The starting design was a 122-residue nanobody, modelled with all three CDRs against an archaeal peptidase C39 domain-containing protein. Every structure and outcome here was computed, and no affinity was measured.

Target: MNIRLPYFKQENWYTCGPACLRMVLAFFGVTRTESEVKAACGTTELGTTPMQISAAAQKSGLKSTSVKNANIDDLKQEIKEGKPVIALVDSSYLYGGVSGFGHFIVILGFTDEELVYHDPDVSEGKFMKCKLETFNAAWNATRCWMIKIEKE

Starting nanobody, numbered sequentially rather than by an antibody scheme: QVQLVESGGGLVQAGASLRLSCAASGSISDDDEYIMGWYRQAPGKQRELVAAISHNGINTNYADSVKGRFTISRDRAKNMVYLQMNSLKPEDTAVYYCNFFDLEASEDGDSWGQGTQVTVSS

A model of the two together, with the target as the first chain:
Amino acid sequence: MNIRLPYFKQENWYTCGPACLRMVLAFFGVTRTESEVKAACGTTELGTTPMQISAAAQKSGLKSTSVKNANIDDLKQEIKEGKPVIALVDSSYLYGGVSGFGHFIVILGFTDEELVYHDPDVSEGKFMKCKLETFNAAWNATRCWMIKIEKE
Amino acid sequence: QVQLVESGGGLVQAGASLRLSCAASGSISDDDEYIMGWYRQAPGKQRELVAAISHNGINTNYADSVKGRFTISRDRAKNMVYLQMNSLKPEDTAVYYCNFFDLEASEDGDSWGQGTQVTVSS
């Protein structure tokens, strides 16, 4: 079962964090432009940190925490409870290419073998799928950050 | 709290090379995630990113105006970051600032050096 949330493609090459947060905010009924979310996060050309994303979610009236070195079972539990999860990954594991400073995606669902996500940077980046072992490799490369967001 | 000290600036002729150094000290752990980099500010202009390098030295980013001419590198053991500037042009004239950006910050994660002047004469 996949969590249903709107998809918003990132508007700039460095705004994957704000784009992911924008999608999750919309899921919780909070409508924002990328420019507004970018400002709330303090995003620069170097991107956005996980802690900046959770702080911006809090400013929007939601509960949010960022977890470093999270495990896959905790991530799966959030999804089972109907809560999308923002994850920081090394996208070169997903699509090849050169590793950057990290890339944010929104996790929406899983099976025993696959994970379903929105990727704000990829053309047609909604409801993408990857093998769980591929996600784990990509996620471990960036120290397994997940951002938890929920209603108060 | 991270302290940053730049060195290596000066006056050079167009086409010359310079190497800027930045020494970082303070509370930096091997497990910390951060980006170090160089920004520059010319008179009357905003500070702009020149080059950045990840804490482990693997990932880099360069402004288009300096690609192929400038190289950022680091020495993790000495907590040093370097900017090798080749084929310098008068438009590279600016104060160059070392930057430390804490990837785990929830607010302002930037620490800045005092800056070092680079002047390129024609």

Both chains have an F101. The target's was surrounded by binder residues I35, A52, S54, N59 and N61, while the binder's lay against target L46 and T49. Binder E33 and E104 formed salt bridges with target R143 and K68, respectively. The best design at any point is called the incumbent.

## Mutant 1: E33T/S106E

Predicted binding by E33T/S106E far surpassed that of the starting design. In CDR1, the shorter T33 gave up the salt bridge to target R143, settling against T142 and W145 and hydrogen-bonding to the latter. CDR3 position 106 stayed against target M51. The pose shifted, costing some nonpolar contacts but letting the binder's backbone at 30 to 32 hydrogen-bond to target R143 and K68. That closer CDR1 fit may explain the gain. Both mutations were kept.

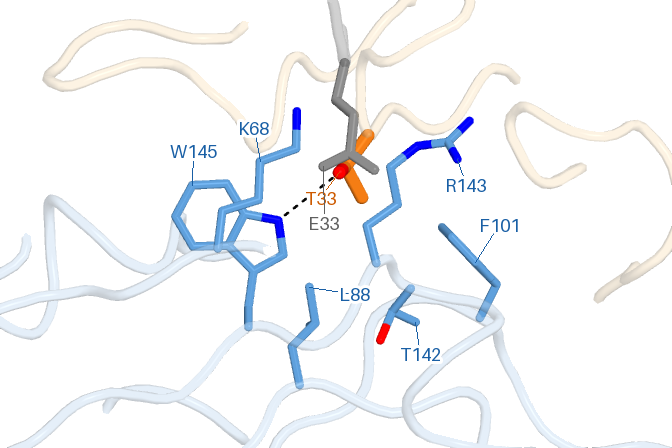
E33T near target T142, R143 and W145, with the old side chain gray, the new one orange and target residues blue. Dashes in these pictures mark polar contacts in a single prediction; only those that persist from model to model count as bonds in the text.

## Mutant 2: D30E/H55K

The computed result for D30E/H55K was much weaker binding. CDR2's H55 had rested against target F101 and R143, hydrogen-bonding to R143 and the A141 backbone, while CDR1's D30 reached R143 through its backbone. The mutant could not be placed reliably. Replacing a compact ring with a positive lysine beside an arginine is a plausible cause, though untested alone.

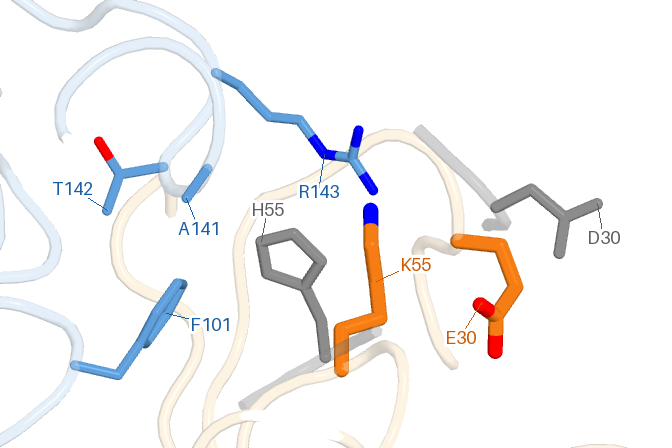
H55K and D30E laid onto the earlier pose, near target F101, A141 and R143.

## Mutant 3: D32H/I58R/N59K

D32H/I58R/N59K was expected to improve binding. CDR1's H32 hydrogen-bonded to target K68, where D32 had used its backbone to reach R143. In CDR2, R58 grazed target V98 and S99, and K59 traded asparagine's hydrogen bond to D90 for contact along G100 and F101, which may suit lysine's long hydrocarbon stem. The pose shifted again: binder T33 switched its hydrogen bond to R143, and I35 regained L46. All three mutations went forward, their individual contributions unknown.

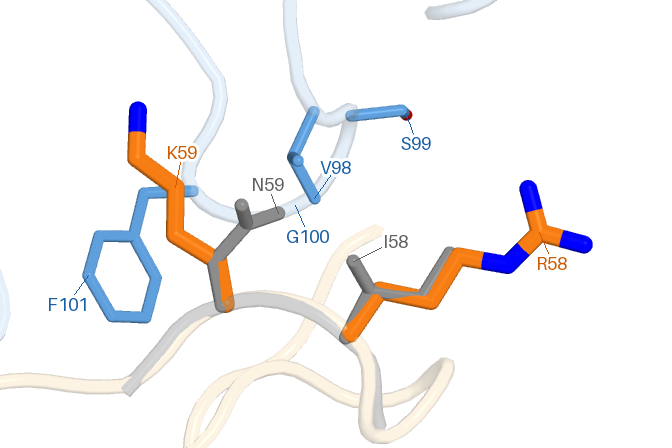
N59K and I58R beside target V98 to F101, with the old binder laid onto the new pose.

## Mutant 4: T33P/I35R

In silico, T33P/I35R sharply lowered affinity, and no dependable pose emerged. In CDR1, T33 had touched target F101 and hydrogen-bonded to R143, while I35 bridged L46 and F101. Proline lacks threonine's hydroxyl and constrains the backbone, and arginine brings charge to a greasy patch. Either could have done the damage.

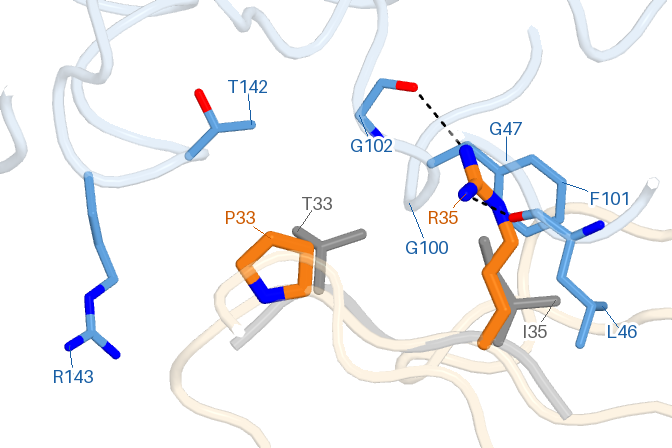
I35R and T33P near target L46, F101 and R143.

## Mutant 5: N56H/A105S

Grafting N56H/A105S onto the incumbent loosened its predicted grip. CDR2's H56 kept asparagine's hydrogen bond to the target S99 backbone and also bonded to its side chain. CDR3's S105, like alanine, only brushed target T49 and M51. These contacts did not explain the loss, and the incumbent stayed.

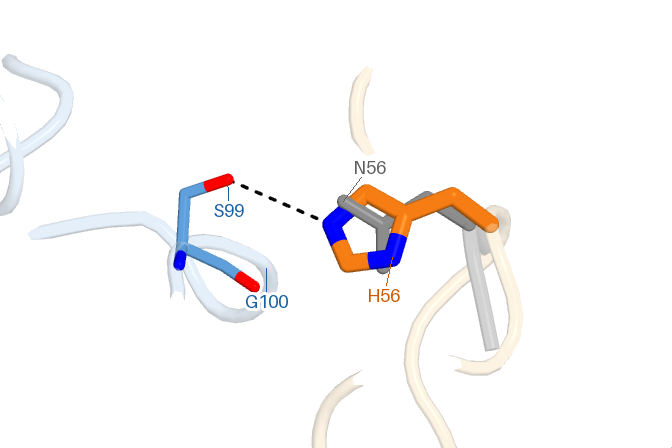
N56H beside target S99 and G100.

## Mutant 6: I35L/E106L

For I35L/E106L, the forecast was a large impairment, with no trustworthy pose. I35 had fitted against target L46 and F101, while E106 sat loosely near M51, K68 and W145. Leucine is as nonpolar as isoleucine but branches farther out, so shape may have mattered at 35. So may the loss of a negative charge near K68.

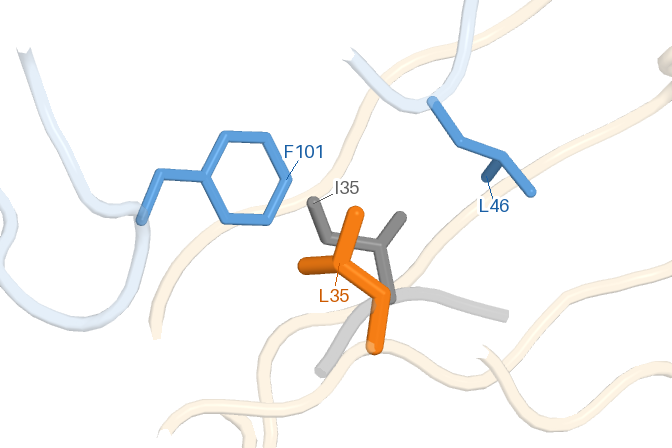
I35L beside target L46 and F101.

## Mutant 7: F101I/D102E

Modelled binding by F101I/D102E trailed far behind the incumbent's, and its placement was uncertain. In CDR3, the binder's F101 had spread along the target loop from L46 to T49, whereas D102 merely skimmed T49. Isoleucine cannot supply that broad, flat face, which makes it the likelier culprit, though not a proven one.

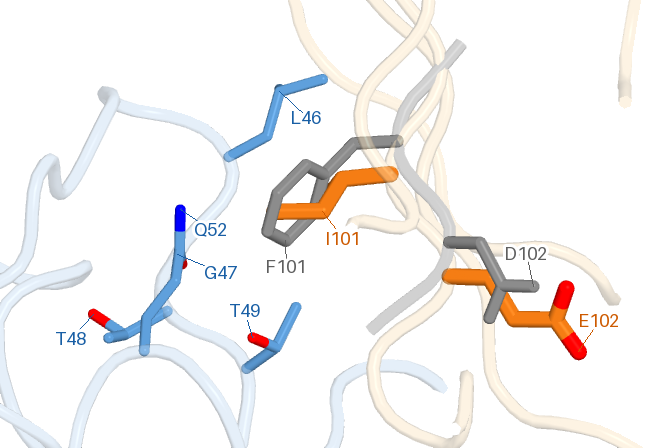
F101I and D102E near target L46 to T49 and Q52.

## Mutant 8: K59Y/T60L

The calculation for K59Y/T60L gave much weaker binding and no convincing pose. CDR2's K59 had run along target G100 and F101, with T60 just reaching F101. A rigid tyrosine may not follow that loop as a flexible lysine can, and the bulkier L60 could also have disturbed CDR2.

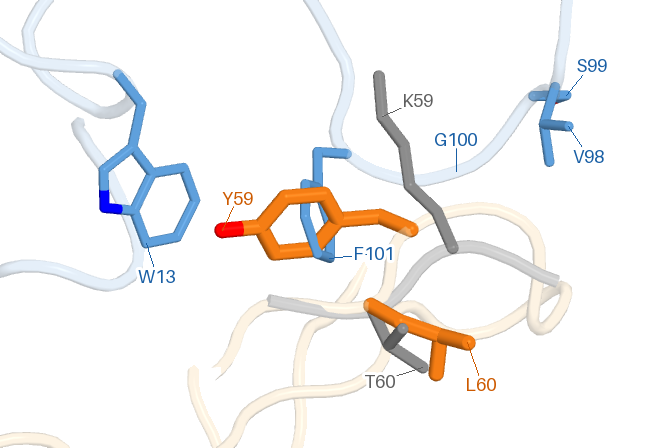
K59Y and T60L laid onto the earlier pose, near target G100 and F101.

## Mutant 9: D30E/G109P

D30E/G109P was predicted to strengthen binding. Position 30 had no lasting target contact with either side chain. In CDR3, P109 came to rest on target T49, which glycine had not reliably reached, and its ring may also have stiffened the loop. Binder H32 lost its hydrogen bond to K68, and N99 eased away from L46. Both mutations were kept. D30E was evidently tolerable here, casting more suspicion on H55K in mutant 2, although the pose had since changed.

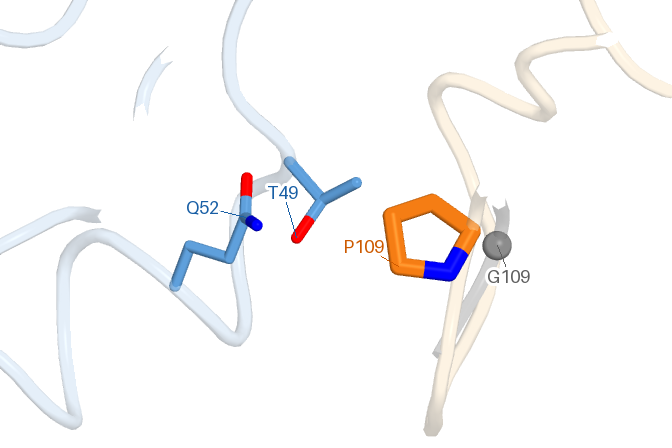
G109P near target T49 and Q52.

## Mutant 10: N61Y/E104D

In silico, N61Y/E104D left affinity about the same. CDR2's Y61 still leaned on target W13 but lost asparagine's hydrogen bond to it. CDR3's shorter D104 kept its contact and hydrogen bond with target W145, while its salt bridge moved from R143 to K68. With a positive partner available either way, this site seemed to accept both acids. The incumbent stayed.

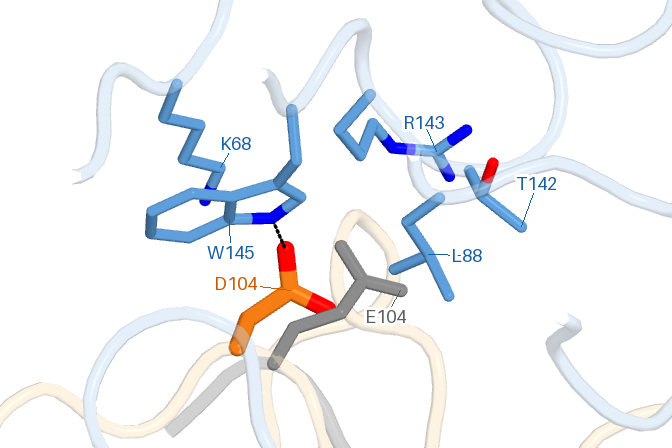
E104D among target K68, R143 and W145.

## Mutant 11: I35L/F101H

Adding I35L/F101H to the incumbent greatly loosened its modelled grip. L35 still touched target L46 and F101. Binder H101 stayed against L46 and hydrogen-bonded to its backbone, but lost phenylalanine's contact with G47, T48 and T49, and binder L103 left target L88. The smaller, polar ring probably covered too little of the loop, though I35L cannot be cleared.

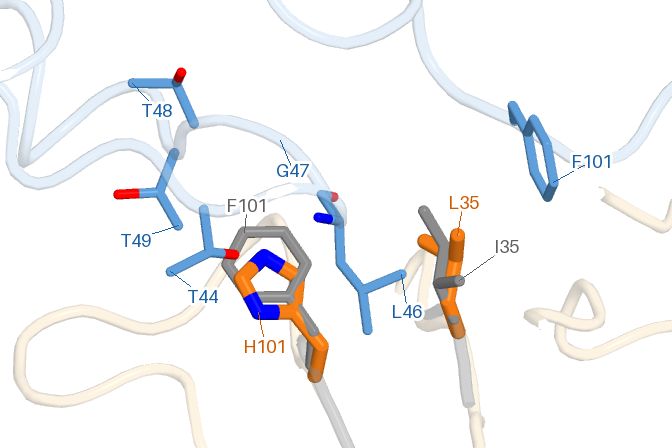
F101H and I35L near target L46 to T49 and F101.

## Mutant 12: N99Y/D102T

N99Y/D102T, both in CDR3, meant a probable large impairment of binding. Y99 pressed against target L46, which asparagine had only grazed, while position 102 stayed at the fringe of T49. Elsewhere, binder L49 lost L46, binder F101 lost T48, and D31 lost its backbone hydrogen bond to R143. Tyrosine may have crowded out neighbors that already fitted well.

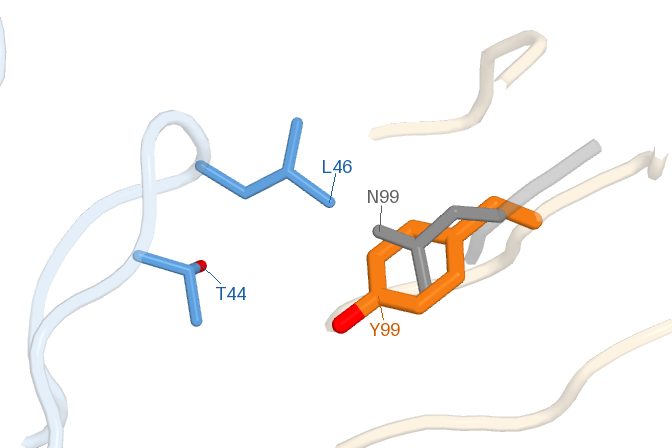
N99Y near target T44 and L46.

## Mutant 13: S54R/N61D

Predicted binding by S54R/N61D fell well short of the incumbent's. In CDR2, the small S54 had nestled against target G100 and F101, but R54 kept only F101. D61 still touched target W13, without the hydrogen bond. Binder I35 also lost target F101, and binder F101 lost T48. Since mutant 10 had shed the W13 bond without net harm, arginine's bulk or the new charges seem likelier causes.

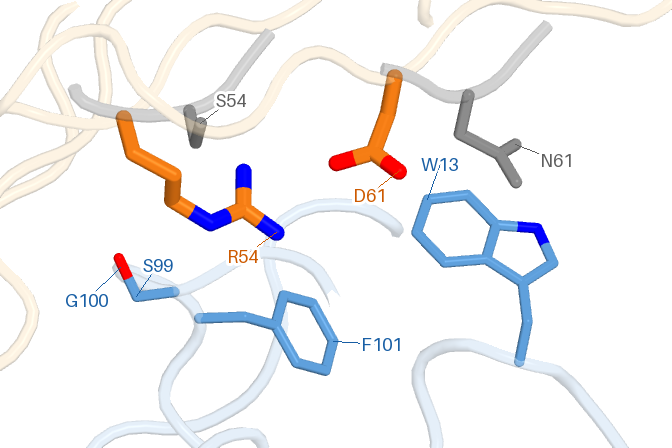
S54R and N61D near target W13, G100 and F101.

## Mutant 14: N56D/E106P

Computed binding for N56D/E106P was far weaker. D56 lost the hydrogen bond to the target S99 backbone, perhaps because aspartate lacks asparagine's donor group. P106 lay on target M51, giving up the salt bridge E106 had by then formed with K68. Binder E104 picked up K68 but lost its hydrogen bond to W145, and L103 left L88. New contacts from binder A52 and A105 apparently did not compensate.

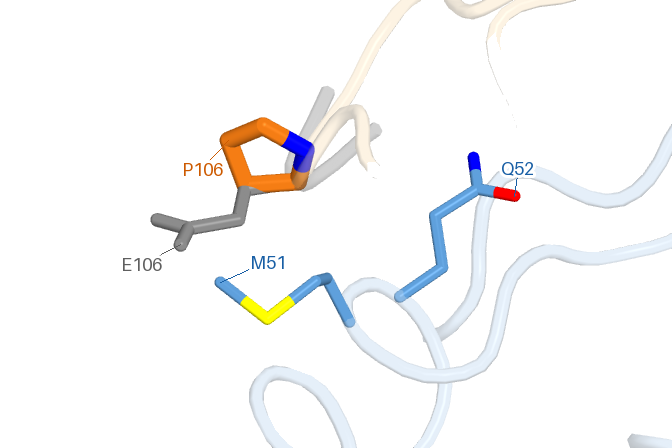
E106P near target M51 and Q52, with the old binder laid onto the new pose.

## Mutant 15: N56G/E104K

N56G/E104K was expected to weaken binding severely, and the mutant found no reliable pose. Glycine removed the side chain that had likely bonded to target S99. E104 had paired with target R143 and hydrogen-bonded to W145, so lysine put a positive charge near R143 and K68. Repulsion would fit with aspartate having been tolerated there, but N56G may share the blame.

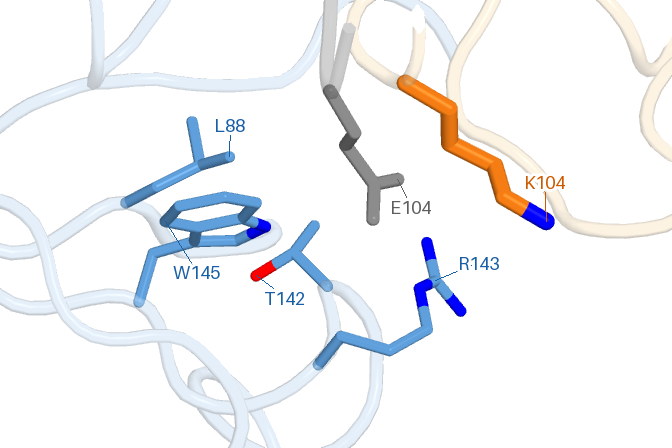
E104K laid onto the earlier pose, near target R143 and W145.

## Mutant 16: M36F/L103V

In silico, M36F/L103V raised affinity. CDR1's F36 made only glancing contact with target L46, as methionine had, and CDR3's V103 sat against target L88, as leucine had. The contacts did not explain the gain, though better packing within the nanobody is one possibility. Both mutations were kept.

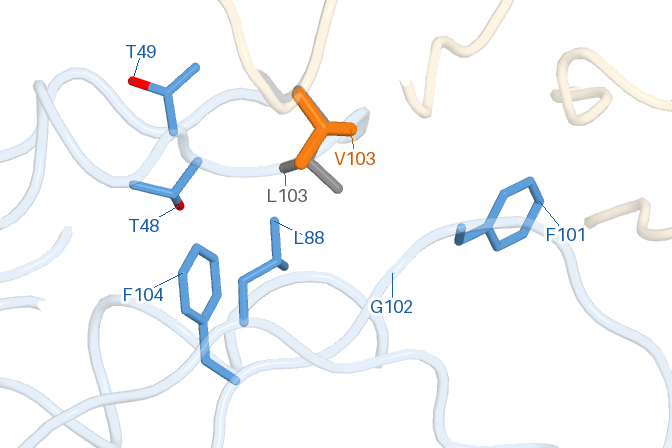
L103V near target T49, L88 and F101.

## Mutant 17: R58S/A105L

Introducing R58S/A105L markedly loosened the predicted grip and left the pose unresolved. R58 had only brushed target V98 and S99, and A105 had done the same at T49 and M51, so lost contacts explain little. Leucine may have been too large for position 105, where serine had also appeared in a losing mutant.

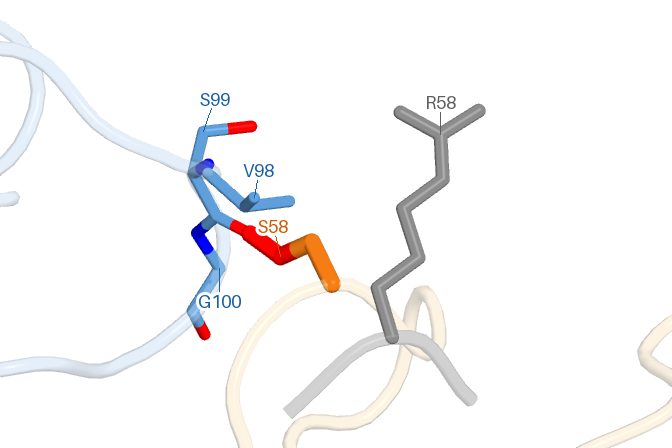
R58S beside target V98, S99 and G100.

## The best design

Mutant 16 was the overall best, carrying D30E/D32H/E33T/M36F/I58R/N59K/L103V/S106E/G109P. Its interface was modelled with confidence, and its predicted binding was far better than the starting design's.

Final nanobody: QVQLVESGGGLVQAGASLRLSCAASGSISEDHTYIFGWYRQAPGKQRELVAAISHNGRKTNYADSVKGRFTISRDRAKNMVYLQMNSLKPEDTAVYYCNFFDVEAEEDPDSWGQGTQVTVSS

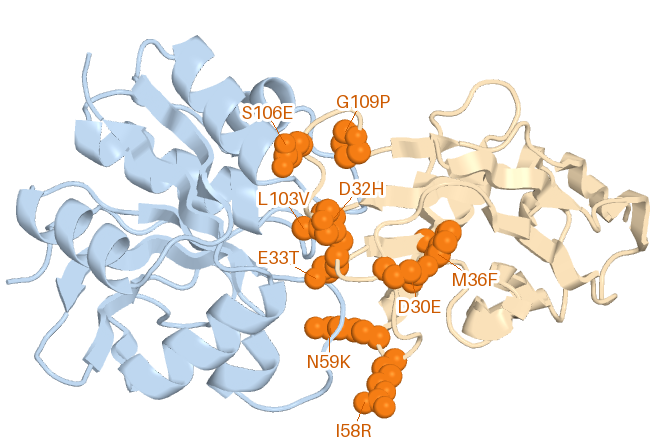
The final complex, with the target pale blue, the binder pale orange and side chains that differ from the start as orange spheres.

## What this target wants

Mutations always came in groups, so single-position preferences remain inferences. The predictions favor a close nonpolar fit around the target loop from L46 to T49: phenylalanine at binder position 101, isoleucine at 35 bridging target L46 and F101, framework Y39 and L49 against L46, and proline at 109 against T49. A modest aliphatic side chain at 103 suits target L88.

Along target S99 to F101, they favor a small binder residue at 54, asparagine at 56 and a flexible lysine at 59, with N61 reaching target W13. Around target K68, R143 and W145, they favor an acid at binder 104, glutamate at 106 and threonine at 33, with the D31 backbone bonding to R143.

The predictions argue against positive charge at 55 or 104, extra bulk at 54, 99 or 105, and replacing binder I35, N56 or F101. A new hydrogen bond was no guarantee of progress, especially when it came at the expense of a broad nonpolar contact.